The target was a FliG C-terminal domain-containing protein from Paracoccaceae, named for a component of the bacterial flagellar rotor. The site lay mostly on helices and took in a short stretch of loop.

Target sequence: MSAQDESFADGVRKAIFTFAHIHERLNPRDVPKVLREVPQNDLVTALAAALPVPDSDEGRSAEFLLANMSQRMAATLRDEVETRGKVKMKDAESAMAAVVASLRDLVDAGEISLVTDDDEE

The starting binder was a nanobody (VHH): EVQLQASGGGLVQPGGSLRLSCAASGIDVDDYVMSWYRQAPGKQREVVATILFGDIPDYQDSVEGRFTISRDMAKNTVYLQMNSLKPEDTAVYFCNAEDYFPNGREYWGQGTQVTVSS

Predicted complex (target, then binder):
């Protein structure tokens, strides 16, 4: 990285946003806005894939989402996740991408802003 | 003013059917997590069915396959179709609307009595 601009590499990292980045990049107060827009079957599938791996960034993002919604909604989603059971990798990837797409739509519309390391400082 | 008007309860024989309605004013039912609860005499109120924003339903195990929650956004109304009713379904049924924000507003309708005679 010393030969290339660290600012360029950092800019690429900030431009790449995945489900794993949600717990660090999405403001807790904006979680309900995202959840309202995401296709709910995709939300359940993404959570079902991520919750079994709590020490991954995907797992942290799943718990983050559930911690920042109403108790009734969180309880309902956890029940649906339990019913869904184990999820195939391709379905998990598709569902996580759909959640991110809904989030990106809100960012593009100016409804929410993503947190960066610079903003946190 | 938010109001949830629950109706459609009554007396029915085992195996019968009832359809509960929850007509809302002051809120749009598609902006809330809508649920039906029930409370039998001497028991705690329990959730029976919930319908999320994307119309995905969730049911208590004891009613799954027999009850169907739905919403009609044109009428701003949530329904609970109850089929194959059993004596243990006897309770006062309540409609609930909850905001999806943590600590958001919650609204309750008046109860409607459902009695399934043995």
């Amino acid at each position: 990285m010393s030969a290339q601009d660290e600012s360029f590499a950092d800019g690429v990292r900030k431009a790449i946003f995945t489900f794993a980045h949600i717990h660090e990049r999405l403001n807790p107060r904006d979680v309900p806005k995202v959840l309202r827009e995401v296709p709910q079957n995709d939300l359940v599938t993404a959570l079902a894939a991520a919750l079994p791996v709590p020490d991954s960034d995907e797992g942290r993002s799943a718990e983050f989402l559930l911690a920042n919604m109403s108790q009734r909604m969180a309880a309902t989603l956890r029940d649906e996740v339990e019913t869904r059971g184990k999820v195939k990798m391709k379905d998990a990837e598709s569902a996580m991408a759909a959640v991110v797409a809904s989030l990106r739509d809100l960012v593009d519309a100016g409804e929410i802003s993503l947190v960066t390391d610079d903003d946190e400082e | 003013e938010v109001q949830l008007q629950a109706s459609g309860g009554g007396l029915v024989q085992p195996g019968g059917s009832l359809r509960l309605s929850c007509a809302a004013s002051g809120i749009d039912v598609d902006d809330y997590v809508m649920s039906w609860y029930r409370q039998a005499p001497g028991k705690q109120r329990e959730v029976v069915a919930t319908i999320l924003f994307g119309d995905i339903p969730d049911y208590q195990d004891s009613v799954e396959g027999r009850f169907t929650i739905s919403r009609d956004m044109a009428k701003n109304t949530v329904y609970l179709q109850m089929n194959s009713l059993k004596p243990e379904d006897t309770a006062v049924y309540f409609c609930n609307a909850e905001d999806y924000f943590p600590n958001g507003r919650e609204y309750w309708g008046q109860g409607t009595q459902v009695t399934v005679s043995s």

Numbering is sequential along each chain and follows no antibody scheme. One side of the target site comprised Pro32, Leu35, Arg36, Gln40, Asn41 and Val44. The other ran from the loop at Asn68, Met69 and Ser70 into a helical stretch bearing Gln71, Arg72, Met73, Thr76, Leu77, Asp79 and Glu80. All structures and binding effects came from computation, and none was measured. Each mutant was compared with its parent, the best design up to that point.

Methionine in place of Asp58, in the binder's CDR2, gave a predicted loss. The aspartate had rested against target Thr76 and Glu80, with its charge close to the like charges of Asp79 and Glu80. A neutral side chain might have eased that repulsion, but the mutant could not be placed reliably on the target, so the cause of the loss remained unclear. Asp58 stayed.

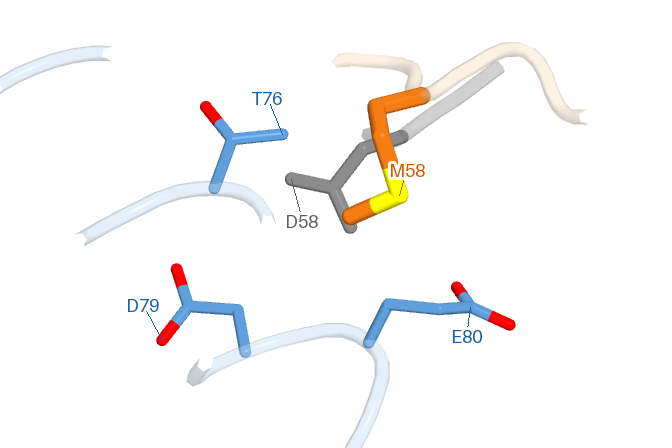
Methionine (orange) in place of binder Asp58 (gray), with target Thr76, Asp79 and Glu80 in blue. The close-ups each come from a single predicted structure, whose polar contacts are dashed; only those that persist from model to model count as bonds in the text.

Arginine in place of Asp31, in CDR1, left predicted binding about the same. The aspartate had formed a salt bridge with target Arg36, whereas the arginine set a second positive charge beside it. Since reversing the charge cost so little, the salt bridge probably contributed little overall. The starting design remained the parent.

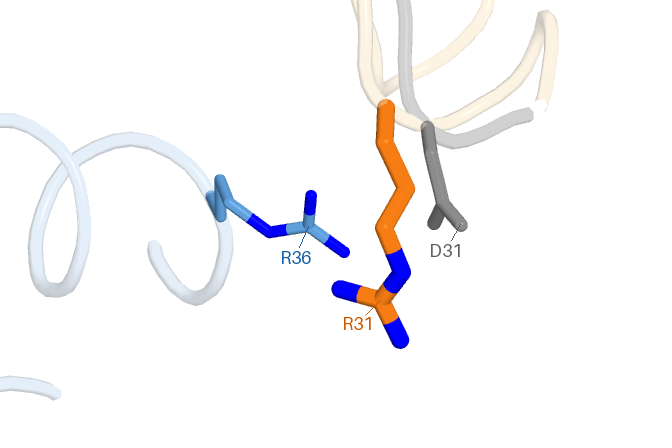
Arginine in place of binder Asp31, beside target Arg36.

With phenylalanine in place of Leu52, in CDR2, the nanobody was a poorer predicted binder. The leucine had nestled among target Gln40, Thr76 and Leu77, spanning the two sides of the site. A larger, rigid ring may not have fitted there, although the mutant yielded no trustworthy complex in which to check. Leu52 was kept.

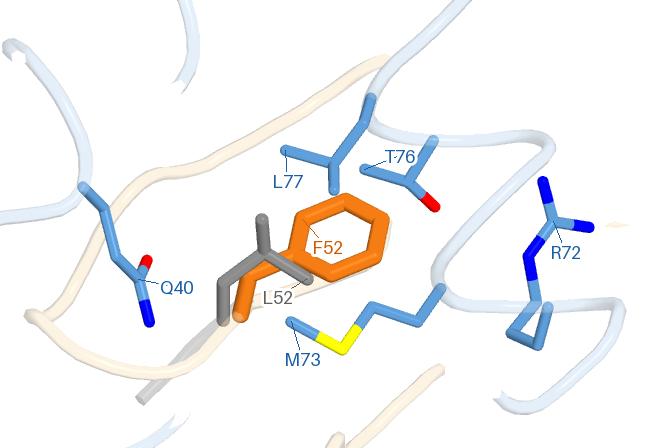
Phenylalanine in place of binder Leu52, overlaid on the parent's pose, with target Gln40, Arg72, Met73, Thr76 and Leu77.

Isoleucine in place of Phe101, in CDR3, brought a predicted gain. Both side chains lay against target Pro32, so the contacts alone did not explain the difference. A compact, branched hydrocarbon may simply have sat more comfortably on the proline ring. This mutant became the parent.

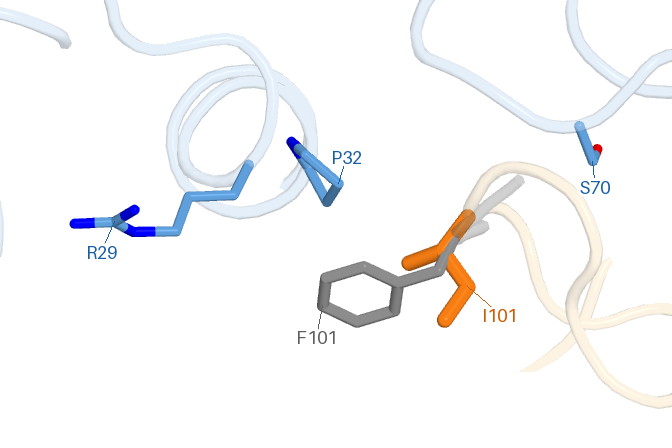
Isoleucine in place of binder Phe101, with target Arg29, Pro32 and Ser70.

Methionine in place of Asp58 was tried again, now alongside Ile101, and the result was a large predicted loss. In this parent the aspartate touched target Thr76 and still lay near Asp79 and Glu80. Once more the methionine mutant had no dependable binding arrangement. What looked like a charge conflict had proved a poor guide in both backgrounds, and the aspartate was retained.

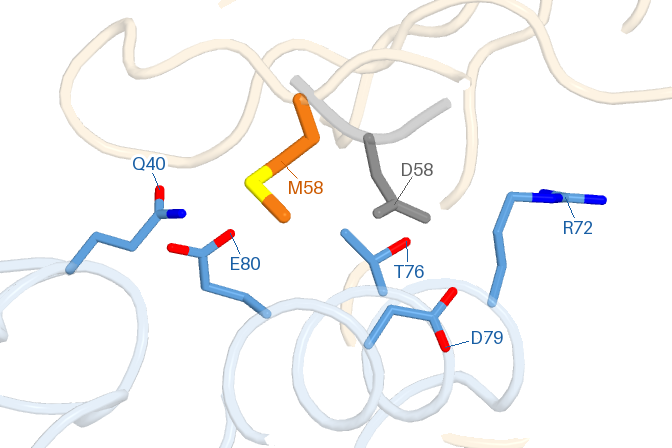
Methionine in place of binder Asp58, with target Gln40, Arg72, Thr76, Asp79 and Glu80.

Arginine in place of Asp31 was also repeated on the Ile101 parent, where it produced a large predicted gain. The salt bridge to target Arg36 gave way to direct packing between the two arginines, whose flat guanidinium groups can associate despite their like charges. Elsewhere, binder Asp58 came into contact with target Asp79, and binder Tyr100 gained a hydrogen bond to the backbone of target Pro32. The interface may have settled differently as a whole, and the earlier neutral result suggested that the benefit depended on Ile101. Both substitutions were carried forward.

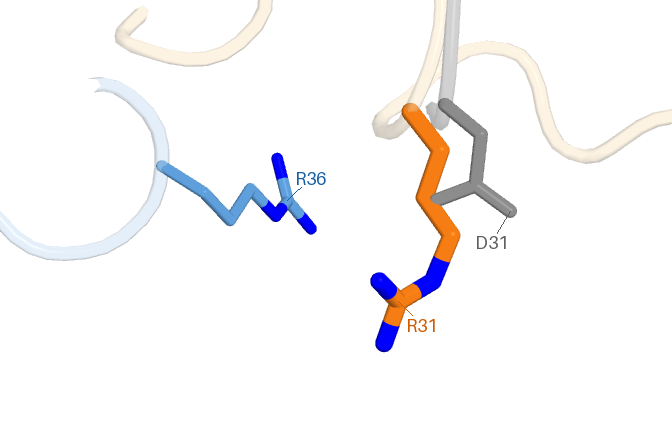
Arginine in place of binder Asp31, shown with target Arg36.

Leucine in place of Ile101 made a far poorer predicted binder. The isoleucine had leaned on target Pro32, while its isomer left the complex too uncertain to interpret. Isoleucine had now outperformed both phenylalanine and leucine, which suggested that shape, perhaps branching next to the backbone, mattered beyond hydrophobicity. Ile101 remained.

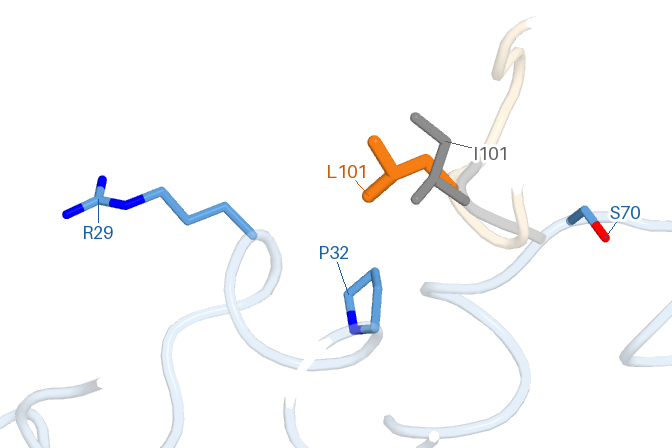
Leucine in place of binder Ile101, with target Arg29, Pro32 and Ser70.

Serine in place of Thr50, in CDR2, led to a large predicted loss and was dropped. The threonine had been in contact with target Arg72 and Thr76. Serine keeps the hydroxyl but lacks the methyl group, so a small piece of packing may have gone missing, though the mutant gave no reliable structure to confirm it.

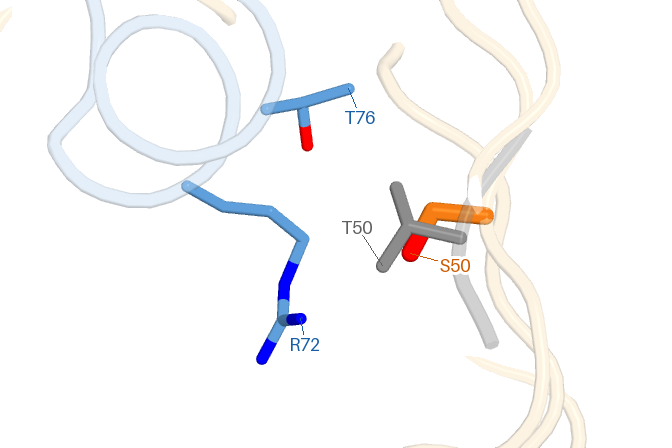
Serine in place of binder Thr50, with target Arg72 and Thr76.

The mutant with lysine in place of Glu98, in CDR3, was a much poorer predicted binder. The glutamate had touched target Ser70 and hydrogen-bonded to it, whereas no position could be assigned to the lysine with confidence. An acid plausibly suited this spot, near target Arg72 and at the start of a helix, where exposed backbone amides favor negative charge. The parent kept Glu98.

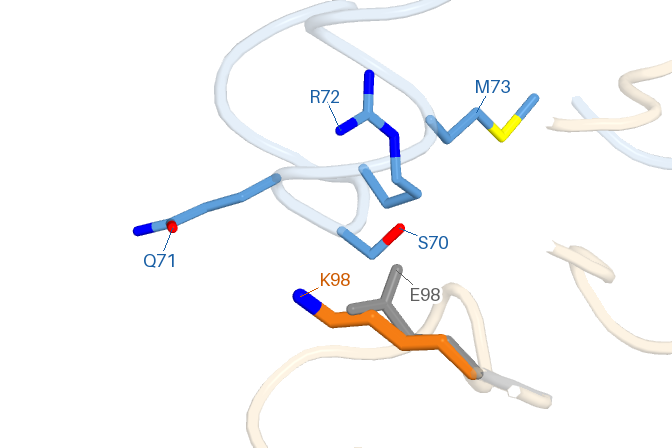
Lysine in place of binder Glu98, overlaid on the parent's pose, with target Ser70, Gln71, Arg72 and Met73.

Tryptophan in place of Tyr100, in CDR3, caused a large predicted loss. The tyrosine had fitted against target Pro32, Leu35 and Met73, hydrogen-bonded to the Pro32 backbone, and paired its own backbone with that of target Ser70. How the mutant would sit was unresolved. The bulkier indole may have been unable to enter the same space with its donor suitably aimed, and the substitution was set aside.

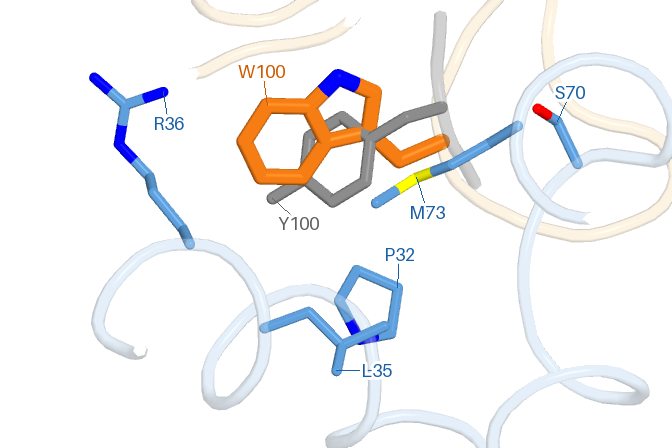
Tryptophan in place of binder Tyr100, with target Pro32, Leu35, Arg36, Ser70 and Met73.

With histidine in place of Pro102, also in CDR3, the design became a far poorer predicted binder. The proline had lain along the target loop at Asn68 and Met69. Replacing it probably disturbed that fit or loosened CDR3, but without a credible mutant complex these possibilities could not be separated. Pro102 stayed.

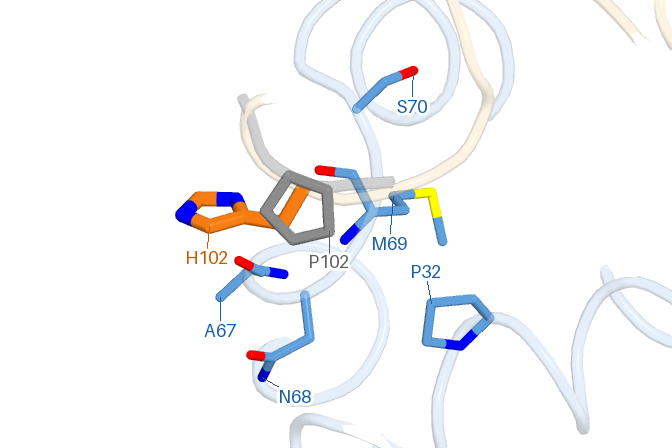
Histidine in place of binder Pro102, with target Pro32, Ala67, Asn68, Met69 and Ser70.

Tryptophan in place of Thr50 gave a large predicted loss. Where the threonine had tucked against target Arg72 and Thr76, the much larger ring found no convincing placement. Taken with the serine result, this pointed to a space closely matched to threonine, which was retained.

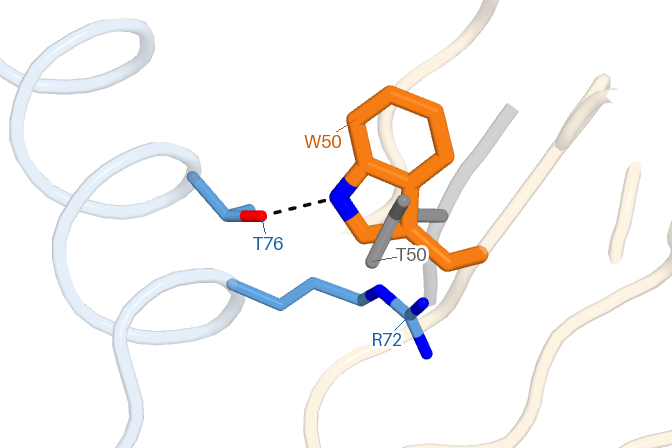
Tryptophan in place of binder Thr50, with target Arg72 and Thr76.

For serine in place of Gly54, in CDR2, the predicted loss was large. The glycine backbone had made a hydrogen bond to target Gln40, and the mutant's contacts could not be established. Glycine permits backbone angles that strain other residues, so even a small side chain may have reshaped this turn. The parent was unchanged.

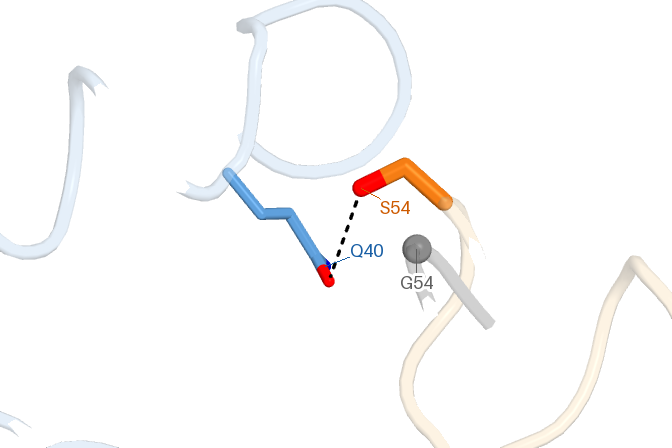
Serine in place of binder Gly54, with target Gln40.

Glutamate in place of Arg31 yielded a poorer predicted binder. Although opposite in charge to target Arg36, the glutamate hardly reached it, whereas the arginine had packed against it. Binder Phe53 also lost contact with target Leu35, and binder Glu98 lost its hydrogen bond to target Ser70. In this background, packing and its wider effects seemed to count for more than charge pairing. Arg31 was kept.

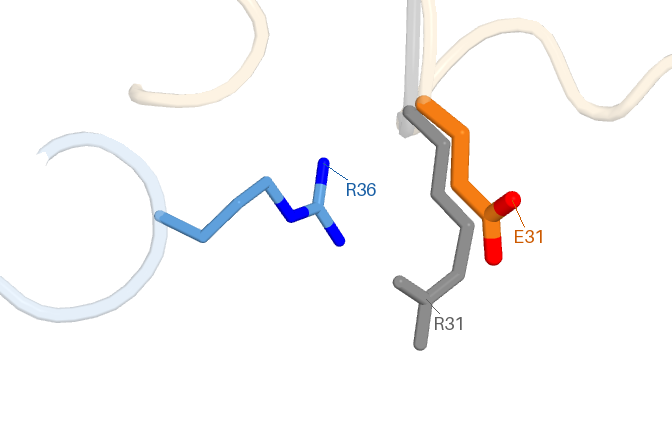
Glutamate in place of binder Arg31, with target Arg36.

Histidine in place of Tyr100 made a better predicted binder. Like the tyrosine, it sat against target Pro32, Leu35 and Met73 and kept the hydrogen bonds to the backbones of Pro32 and Ser70. It also formed a new hydrogen bond to target Arg36. A smaller ring able both to donate and to accept hydrogen bonds probably suited this partly polar recess, a reading consistent with the tryptophan result. This mutant became the parent.

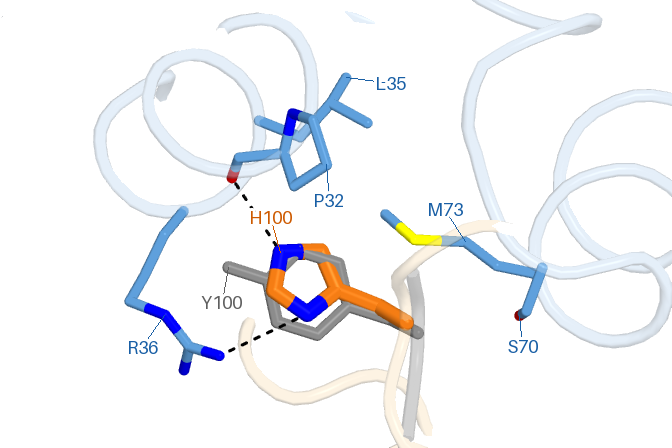
Histidine in place of binder Tyr100, with target Pro32, Leu35, Arg36, Ser70 and Met73.

Alanine in place of Asp30, in CDR1, was roughly neutral for predicted binding. The aspartate had only grazed target Arg36, and the alanine made no consistent contact with the target. The position appeared peripheral, and the substitution was not adopted.

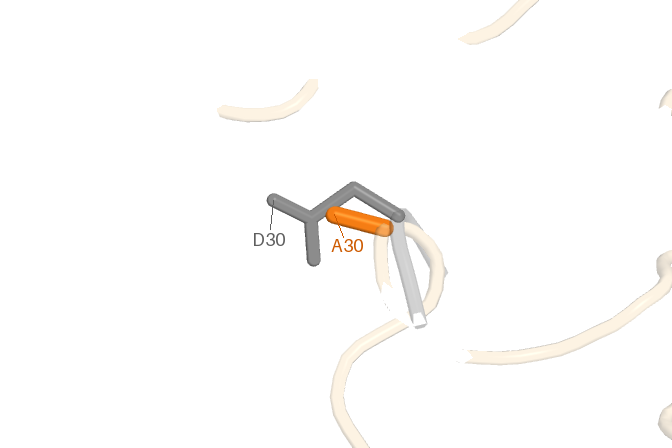
Alanine in place of binder Asp30, with no target residue near enough to be drawn.

Leucine in place of Phe53, in CDR2, resulted in a large predicted loss. The aromatic ring had reached target Leu35, Arg36, Gln40 and Met73, of which the leucine retained only Arg36. Binder Val33, Asp58 and His100 also lost their packing with target Arg72, Asp79 and Leu35, respectively. The broad ring thus seemed to anchor the middle of the interface, and Phe53 was retained.

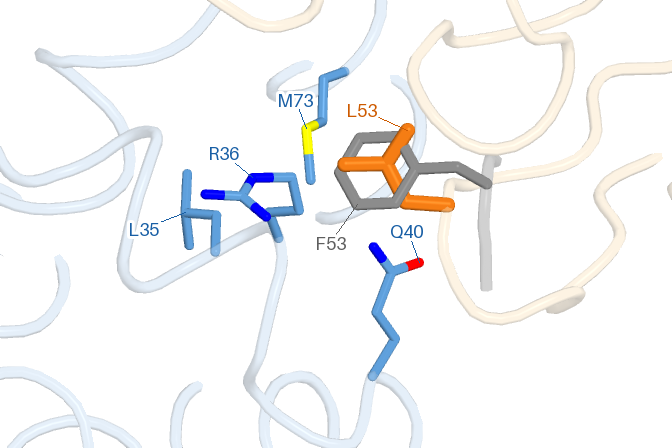
Leucine in place of binder Phe53, with target Leu35, Arg36, Gln40 and Met73.

Tyrosine in place of Asp99, in CDR3, produced a far poorer predicted binder. Each residue merely brushed target Ser70, and the only other change was new packing between binder Thr50 and target Arg72. These contacts did not account for the loss, although the aspartate may have helped to shape CDR3. The substitution was discarded.

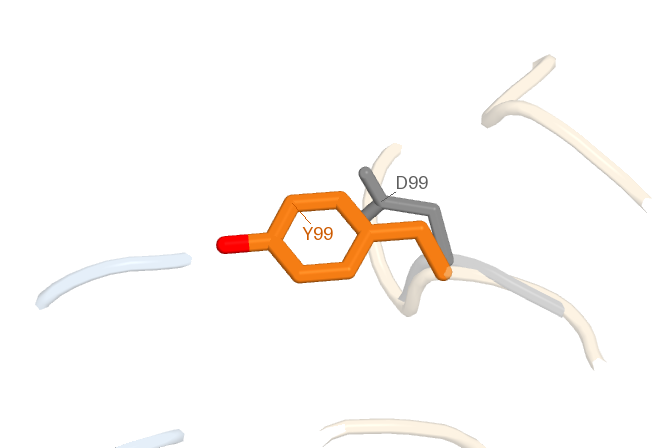
Tyrosine in place of binder Asp99, with no target residue near enough to be drawn.

The best design overall carried arginine in place of Asp31, histidine in place of Tyr100 and isoleucine in place of Phe101. It was a far better predicted binder than the starting nanobody, and its interface was modelled with confidence.

Final sequence: EVQLQASGGGLVQPGGSLRLSCAASGIDVDRYVMSWYRQAPGKQREVVATILFGDIPDYQDSVEGRFTISRDMAKNTVYLQMNSLKPEDTAVYFCNAEDHIPNGREYWGQGTQVTVSS

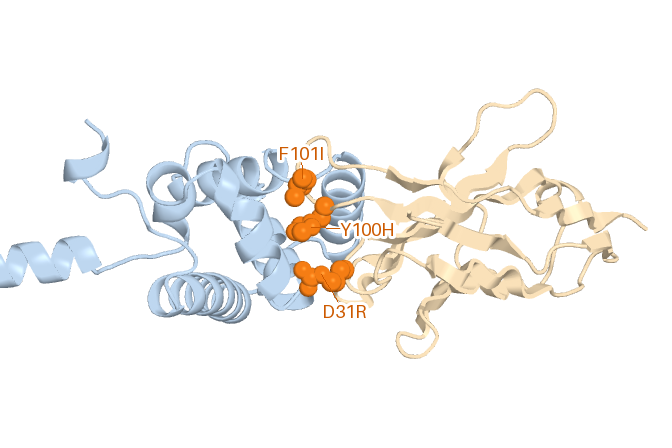
The whole final complex, with the target in pale blue, the binder in pale orange and the side chains that differ from the start as orange spheres.

The predictions favored a binder whose CDR2 and CDR3 fitted this site closely. In CDR2, that meant an aromatic ring at position 53 against target Leu35, Arg36, Gln40 and Met73, leucine at 52 against target Thr76 and Leu77, threonine at 50, glycine at 54 and aspartate at 58. In CDR3, it meant an acid at 98 by target Ser70 and Arg72, a compact hydrogen-bonding ring at 100, isoleucine at 101 on target Pro32, and proline at 102 along the target loop. In CDR1, arginine at 31 was preferred to either acid beside target Arg36 once the binder carried Ile101, while position 30 tolerated alanine.

The predictions disfavored added bulk at binder positions 50, 52, 54, 99, 100 and 102, smaller side chains at 50 and 53, lysine at 98, methionine at 58, and even leucine at 101. Most of these positions saw only one or two alternatives, so the limits were provisional. They also argued against choosing residues by neighboring charge alone, since the favored side chains at binder positions 31 and 58 both sat beside like charges on the target.